Scientist: A loop proline stands out in this site on mannose-6-phosphate isomerase from Limosilactobacillus fermentum. Our binder is an antibody Fv, numbered sequentially along each chain.

Target: MDMQVDEVVIPAATSFTWDDTSQNLILIVLAGHLFFNDQVAGPDQTLVVPAGQTTTLTVDGQEALHALLMVHQAPTMLAAPLLGC

Starting design: VH: EVQLVQSGAEVKKPGASVKVSCKASGYTFTDHFMHWVRQAPGQGLEWIGYINPPLDTTTYARKFQGRVTMTADTSTSTVYMELSSLRSEDTAVYYCARQASQTTVQLEYWGQGTLVTVSS VL: DVQVTQSPSSLSASVGDRVTITCRSSQSVKDSNGKNYLSWYLHKPGKAPQLLIYEASTRASGVPDRFSGSGSGTDFTLTISSLQPEDFATYYCQQGFDAPFTFGQGTKVEIK

The two are predicted to dock like this:
């Protein structure tokens, strides 16, 4: 696997953008809540944010986000998820 | 040219409600959290809560839970804060303040303030 | 809730003096990248608050060089290197890590 795992802590009320053309973003939420595409992910949920689109992510609610973050090189073809799907 | 223009001063009796508006212009309304902060006479700044306009989600300080409601109207670029069951200690100047985009809480732009007076 | 305590509550100083104000947070405001989510504001009677410093040490646009911020984790300092007449105001720190995003109780700076 070509994945590096980092632990991240992101303050509450933080909005940021993933717009990488070649790397998927994979997040495993440990604490707090992460909003994207009108969906919410809380503790013990895993998200894949695909490469090739601009996605706004928001840490919202009372507490900071604690998560494991991985990036994964997307294939040059556009259709399929890379990890476990 | 960012501007936050708040509604005018209000005088209320105890037990009433007040709804303060904050009309935003000069930026993309849905890119920024909007916060509300108050200052009672002789007191410091007190954070009330925020609203995230694109998602219409809110977070309030525990002290105000159950008494405050924040809403956003994206068609008019306006945020509202309603405070119910008013008490004399709610007399304060109420500010809306815009958070910077794609960063943490840093309140760069503030409305002019709205004086709410609660008296018998 | 994160408690934020400023010191001193008030001070008197002359034009040209160096002024320091401290802010202590009851828990760390540092993220995983080492950024510190602590802001400083200036507030004058009859005016809206003005952002001076964010991320502990970054001056907001248009803020003069005499204002500087320092500190990390739980302990932070605002310094005014040479006090000017327009610096008479009340100063507040604010933690930006967890809601509620609490302010310090304020430090009133009076010009002699």
């Amino acid at each position: 696997m070509d994945m590096q795992v980092d632990e991240v802590v992101i303050p509450a009320a933080t909005s940021f953008t993933w717009d990488d053309t070649s790397q998927n973003l994979i997040l495993i939420v440990l604490a707090g809540h992460l909003f994207f595409n009108d969906q919410v992910a809380g503790p013990d949920q895993t998200l894949v944010v695909p490469a090739g689109q601009t996605t706004t992510l928001t840490v919202d609610g009372q507490e900071a986000l604690h998560a494991l973050l991985m990036v994964h090189q997307a294939p040059t073809m556009l259709a399929a998820p890379l990890l476990g799907c | 040219e960012v501007q936050l223009v708040q509604s005018g001063a209000e005088v209320k009796k105890p037990g009433a409600s007040v709804k303060v508006s904050c009309k935003a212009s000069g930026y993309t309304f849905t890119d920024h959290f909007m916060h509300w902060v108050r200052q009672a006479p002789g007191q410091g700044l007190e954070w009330i809560g925020y609203i995230n306009p694109p998602l219409d989600t809110t977070t309030y300080a525990r002290k105000f839970q159950g008494r405050v409601t924040m809403t956003a109207d994206t068609s008019t670029s306006t945020v509202y804060m309603e405070l119910s069951s008013l008490r004399s200690e709610d007399t304060a100047v109420y500010y809306c303040a815009r958070q910077a985009s794609q960063t943490t809480v840093q309140l760069e732009y503030w409305g002019q303030g709205t004086l709410v007076t609660v008296s018998s | 809730d994160v408690q934020v305590t400023q010191s001193p509550s008030s001070l008197s100083a002359s034009v040209g003096d160096r002024v320091t104000i401290t802010c202590r947070s009851s828990q760390s405001v540092k993220d995983s990248n080492g950024k510190n989510y602590l802001s400083w504001y200036l507030h004058k009677p009859g005016k809206a608050p003005q952002l001076l410093i964010y991320e502990a040490s970054t001056r907001a646009s248009g803020v003069p060089d005499r204002f500087s911020g320092s500190g990390s984790g739980t302990d932070f300092t605002l310094t005014i290197s040479s006090l000017q007449p327009e610096d008479f105001a009340t100063y507040y720190c604010q933690q930006g890590f967890d809601a509620p995003f609490t302010f310090g109780q304020g430090t009133k700076v009076e010009i002699k």

Colleague: Every structure and binding outcome here is computed, not measured. The light chain lies against that proline, target P11, while the heavy chain covers target T58 through Q62. Both meet target A13.

Scientist: Take heavy-chain F to Y at position 33, with light-chain K to S at position 30, S to V at 32 and D to Y at 98. Harmful or helpful?

Colleague: Harmful, the prediction suggests. Originally, heavy-chain F33 rests on target A13 and T58, while light-chain S32 and D98 hydrogen-bond to the target backbone at V9 and A64, respectively. Valine lacks serine's hydroxyl, but without a reliable pose, no single change can be blamed.

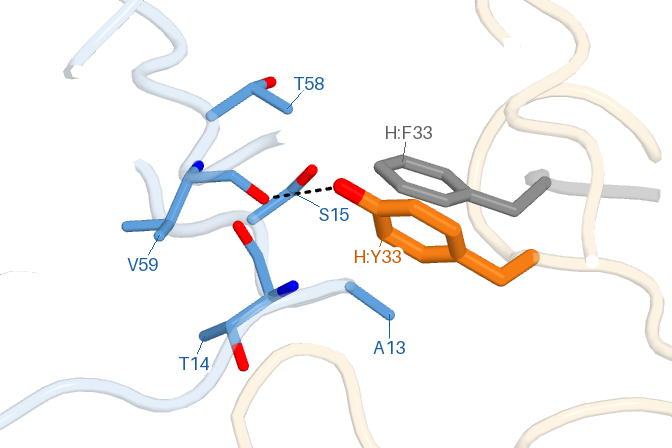
Heavy-chain F to Y at position 33 near target A13, T14 and T58, with the old side chain gray, the new orange and target residues blue. These views use one predicted model apiece and draw its polar contacts as dashes; some don't hold up in repeat predictions, and the text doesn't count them.

Scientist: Heavy-chain N to H at position 52: good idea or bad?

Colleague: Neither, really. Predicted binding holds about steady. Asparagine grazes target T58 and D60, whereas histidine settles against T58, as does heavy-chain L55. The added contact brings no clear benefit, so asparagine stays.

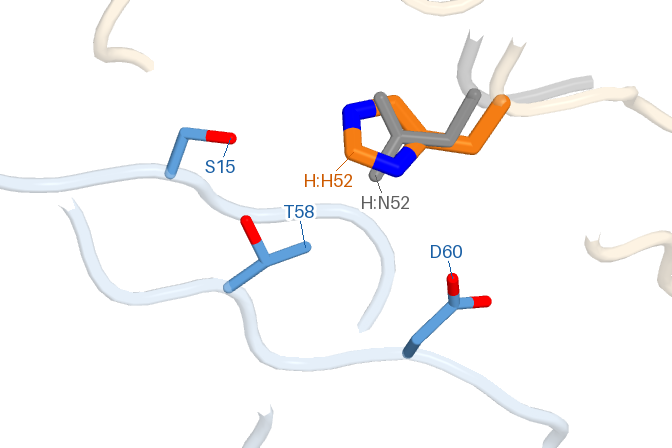
Heavy-chain N to H at position 52, near target S15, T58 and D60.

Scientist: Could heavy-chain N to A at position 52 cost some grip?

Colleague: Yes, the predicted grip loosens, and the pose becomes uncertain. Since histidine is tolerated, this position may need a polar side chain, or simply more reach toward target T58 than alanine offers.

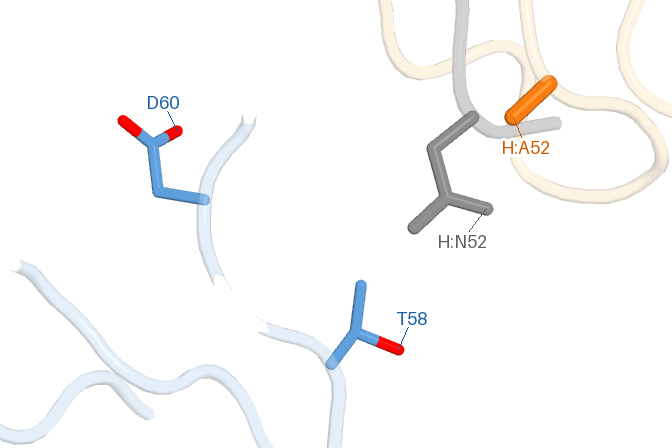
Heavy-chain N to A at position 52, near target T58 and D60.

Scientist: Your verdict on light-chain F to Y at position 101: help, hindrance or neither?

Colleague: A predicted hindrance. Phenylalanine lies against target A12 and A13. An added hydroxyl may fit poorly beside those small nonpolar residues, though there is no dependable structure to confirm it.

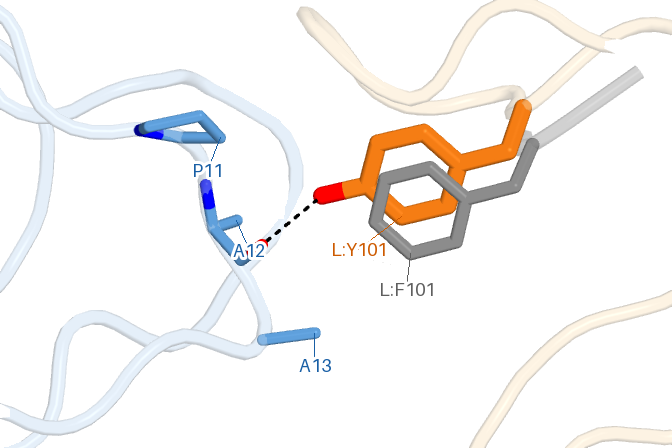
Light-chain F to Y at position 101, near target P11, A12 and A13.

Scientist: How would you classify light-chain D to I at position 98?

Colleague: Affinity-reducing, as modelled. Aspartate hydrogen-bonds to the backbone of target A64, which isoleucine's side chain cannot do. That may be why this design finds no convincing placement.

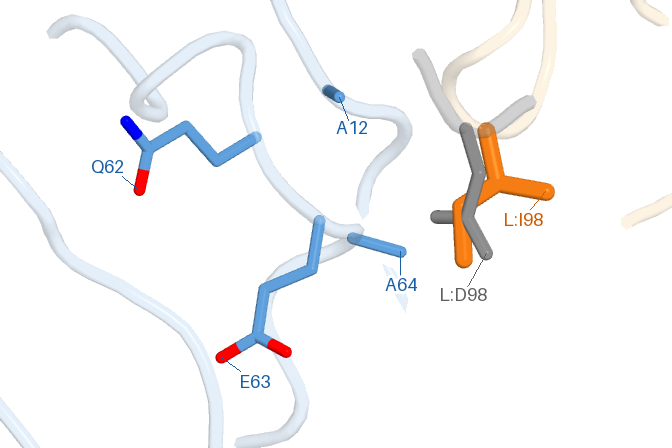
Light-chain D to I at position 98, near target Q62, E63 and A64.

Scientist: Combine heavy-chain F to Y at position 33 and Q to D at 102 with light-chain S to V at position 32 and Y to F at 37. Harmful or helpful?

Colleague: Harmful, by prediction. In the baseline, heavy-chain Q102 hydrogen-bonds to target T17, and light-chain Y37 leans on target P11. Four contacting residues change together and the pose is unresolved, so their effects cannot be separated.

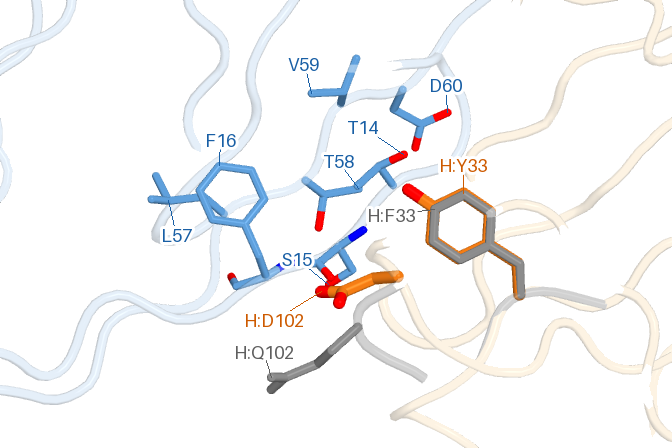
Heavy-chain F to Y at position 33 and Q to D at 102, overlaid on the baseline pose near target S15, F16 and T58.

Scientist: Heavy-chain V to T at position 105: good idea or bad?

Colleague: Good idea, predicted affinity rises. Valine only brushes target A12 and A13, while the similarly sized but polar threonine nestles against A13. Heavy-chain Q102 gains a backbone-to-backbone hydrogen bond with target S15, although heavy-chain T104 leaves target P11. The loop perhaps seats better. This becomes the baseline.

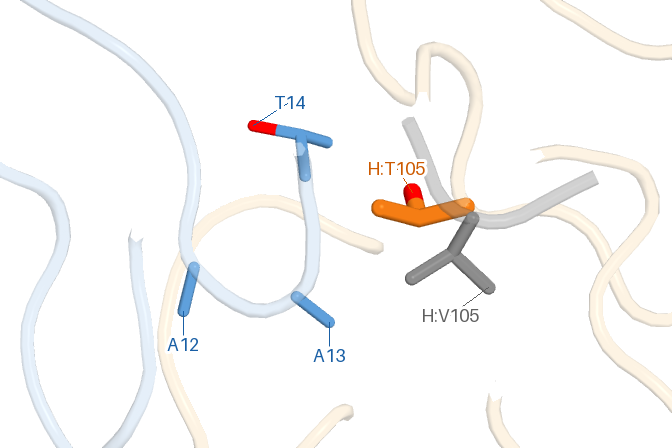
Heavy-chain V to T at position 105, near target A12, A13 and T14.

Scientist: Could light-chain A to N at position 99 weaken the hold?

Colleague: Yes, the modelled hold loosens. Alanine bonds through its own backbone to that of target Q62; asparagine uses its side chain instead. Some contacts appear elsewhere, but heavy-chain L55 leaves target F35, and heavy-chain Y60 loses its bond to target Q62. A small residue probably lets the backbones pair more easily.

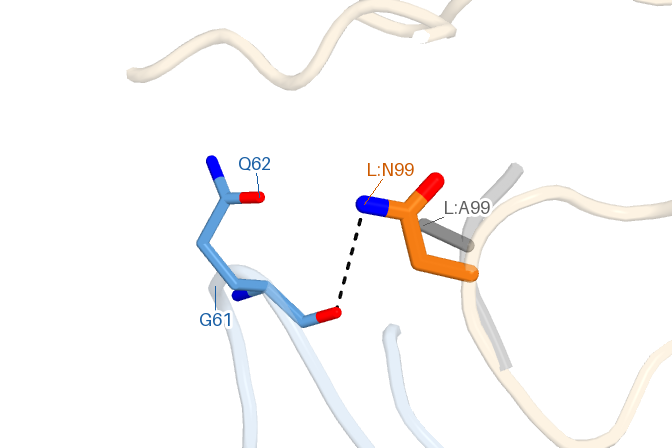
Light-chain A to N at position 99, near target G61 and Q62.

Scientist: Your verdict on heavy-chain T to H at position 59, plus light-chain F to W at position 97, D to L at 98 and F to Y at 101?

Colleague: A large predicted hindrance. Heavy-chain T59 normally meets target G61 and Q62, and light-chain F97 spans target V9, P11 and A64. No trustworthy pose emerges. The tyrosine is unfavorable alone, but its share here is unknown.

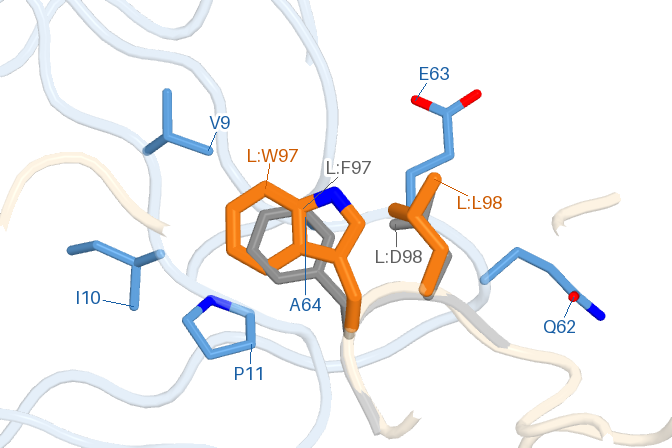
Light-chain F to W at position 97 and D to L at 98, overlaid on the baseline pose near target V9, P11 and A64.

Scientist: Classify light-chain D to M at position 31.

Colleague: Strongly affinity-reducing, in the prediction. Aspartate only skims target V9 and P11, yet with methionine the binder's placement is uncertain. Such light contacts don't explain so large a loss.

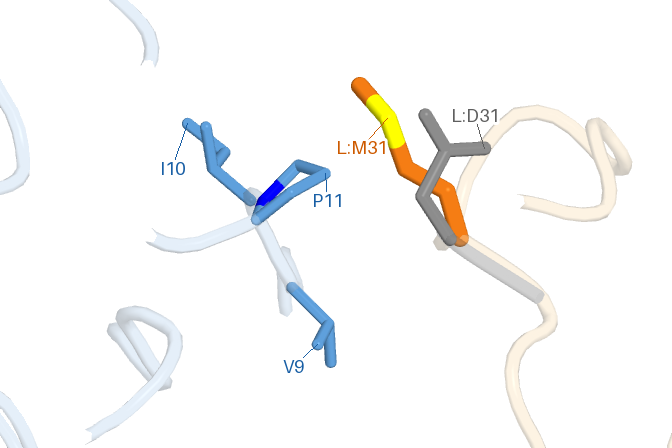
Light-chain D to M at position 31, near target V9, I10 and P11.

Scientist: Is light-chain D to E at position 98 harmful or helpful?

Colleague: Very helpful, as computed. Glutamate keeps the hydrogen bond to target A64's backbone and also presses against target E63 and A64. Light-chain D31 now rests on target P11. The extra methylene plausibly adds reach while preserving the acceptor that isoleucine lacks. This change joins the baseline.

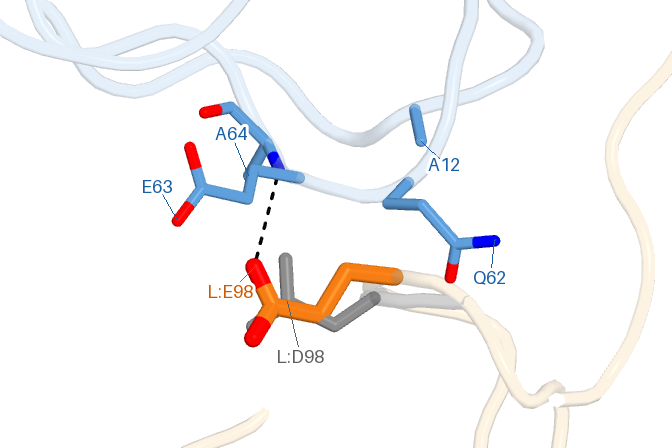
Light-chain D to E at position 98, near target Q62, E63 and A64.

Scientist: Heavy-chain Y to S at position 50 and Q to E at 106, with light-chain N to S at position 36 and Y to M at 37: good idea or bad?

Colleague: Good idea, expected affinity rises. Heavy-chain S50 gives up tyrosine's contacts with target A13, D60 and G61, while heavy-chain F33 reaches target G61. Light-chain M37 still covers target P11, and the other two changed residues make no lasting contact. Heavy-chain N52 and T57 also lose hydrogen bonds to target D60, so the contacts leave the gain unexplained. All four changes carry forward.

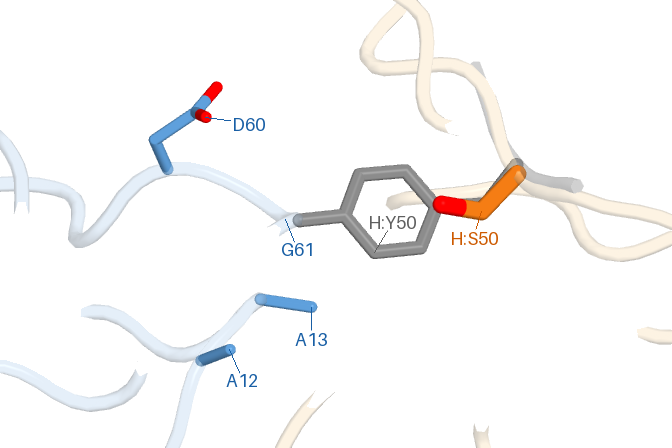
Heavy-chain Y to S at position 50, near target A13, D60 and G61.

Scientist: Could heavy-chain F to V at position 33 and Q to T at 102, with light-chain S to F at position 32 and F to M at 101, cost some grip?

Colleague: Yes, the predicted grip loosens greatly. Two rings touching target A13 disappear, and a bulky ring replaces the serine bonded to target V9. Any of the four changes might contribute, as the pose is unreliable.

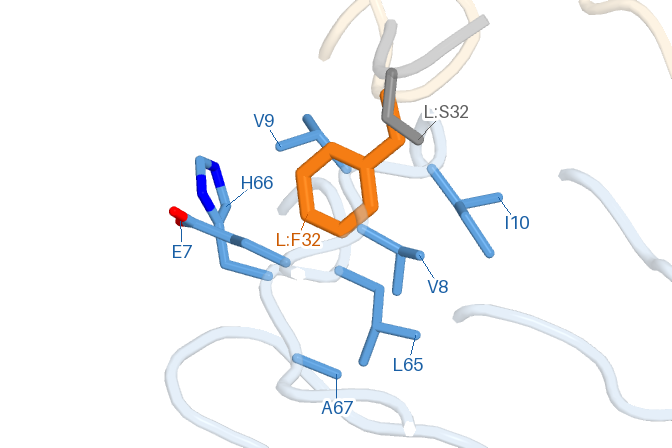
Light-chain S to F at position 32, overlaid on the baseline pose near target E7, V8 and V9.

Scientist: Your verdict on heavy-chain T to L at position 59?

Colleague: A major hindrance to modelled binding. Leucine still touches target G61 and Q62, and two hydrogen bonds to target D60 return, though heavy-chain F33 slips off target G61. That hardly explains the drop; this loop may prefer a smaller, polar neighbor.

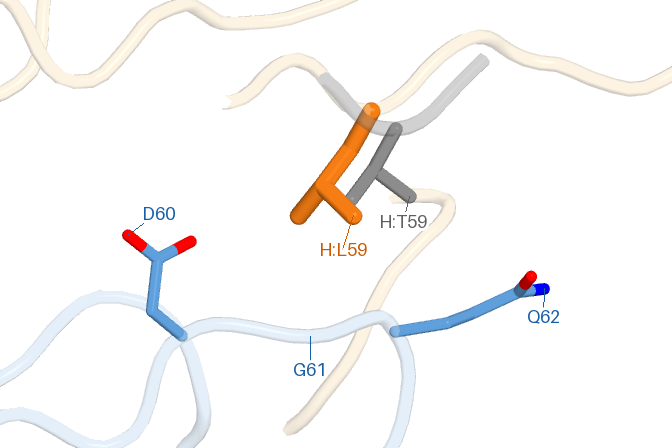
Heavy-chain T to L at position 59, near target D60, G61 and Q62.

Scientist: Classify light-chain D to R at position 31.

Colleague: Sharply affinity-reducing, by prediction. Aspartate sits against target P11, while arginine yields no credible pose. Methionine also fares badly, suggesting that short length, negative charge or both matter.

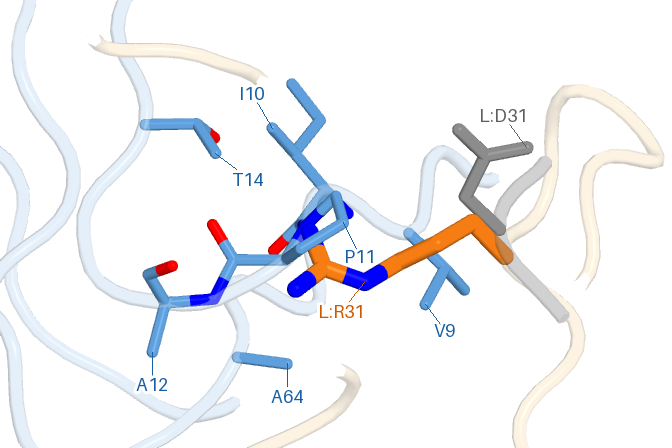
Light-chain D to R at position 31, overlaid on the baseline pose near target V9, I10 and P11.

Scientist: Which design comes out best?

Colleague: The one with heavy-chain S50, T105 and E106 and light-chain S36, M37 and E98. Its interface is confidently modelled, and its predicted binding is far better than the start's.

Final design: VH: EVQLVQSGAEVKKPGASVKVSCKASGYTFTDHFMHWVRQAPGQGLEWIGSINPPLDTTTYARKFQGRVTMTADTSTSTVYMELSSLRSEDTAVYYCARQASQTTTELEYWGQGTLVTVSS VL: DVQVTQSPSSLSASVGDRVTITCRSSQSVKDSNGKSMLSWYLHKPGKAPQLLIYEASTRASGVPDRFSGSGSGTDFTLTISSLQPEDFATYYCQQGFEAPFTFGQGTKVEIK

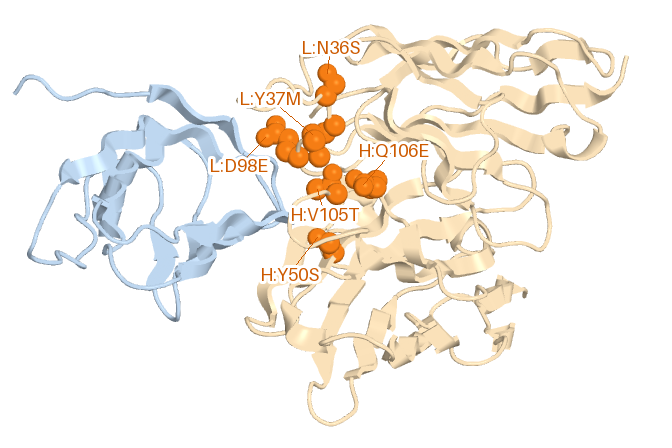
The final complex, target pale blue and binder pale orange, with side chains that differ from the start as orange spheres.

Scientist: So what does this target want?

Colleague: The predictions favor hydrogen bonds to its backbone, surrounded by nonpolar packing. On the light chain, that means small S32 at target V9, small A99 at target Q62, and E98's longer acid at target A64. Heavy-chain F33 and light-chain F97 and F101 supply rings over target V9, A12 and A13. Compact, polar threonine suits heavy-chain positions 59 and 105, while hydrogen bonds to target D60 appear dispensable.

The predictions disfavor long replacements for light-chain D31 beside target P11, a hydrophobe at light-chain 98, a hydroxyl on light-chain F101, leucine at heavy-chain 59 and alanine at heavy-chain 52.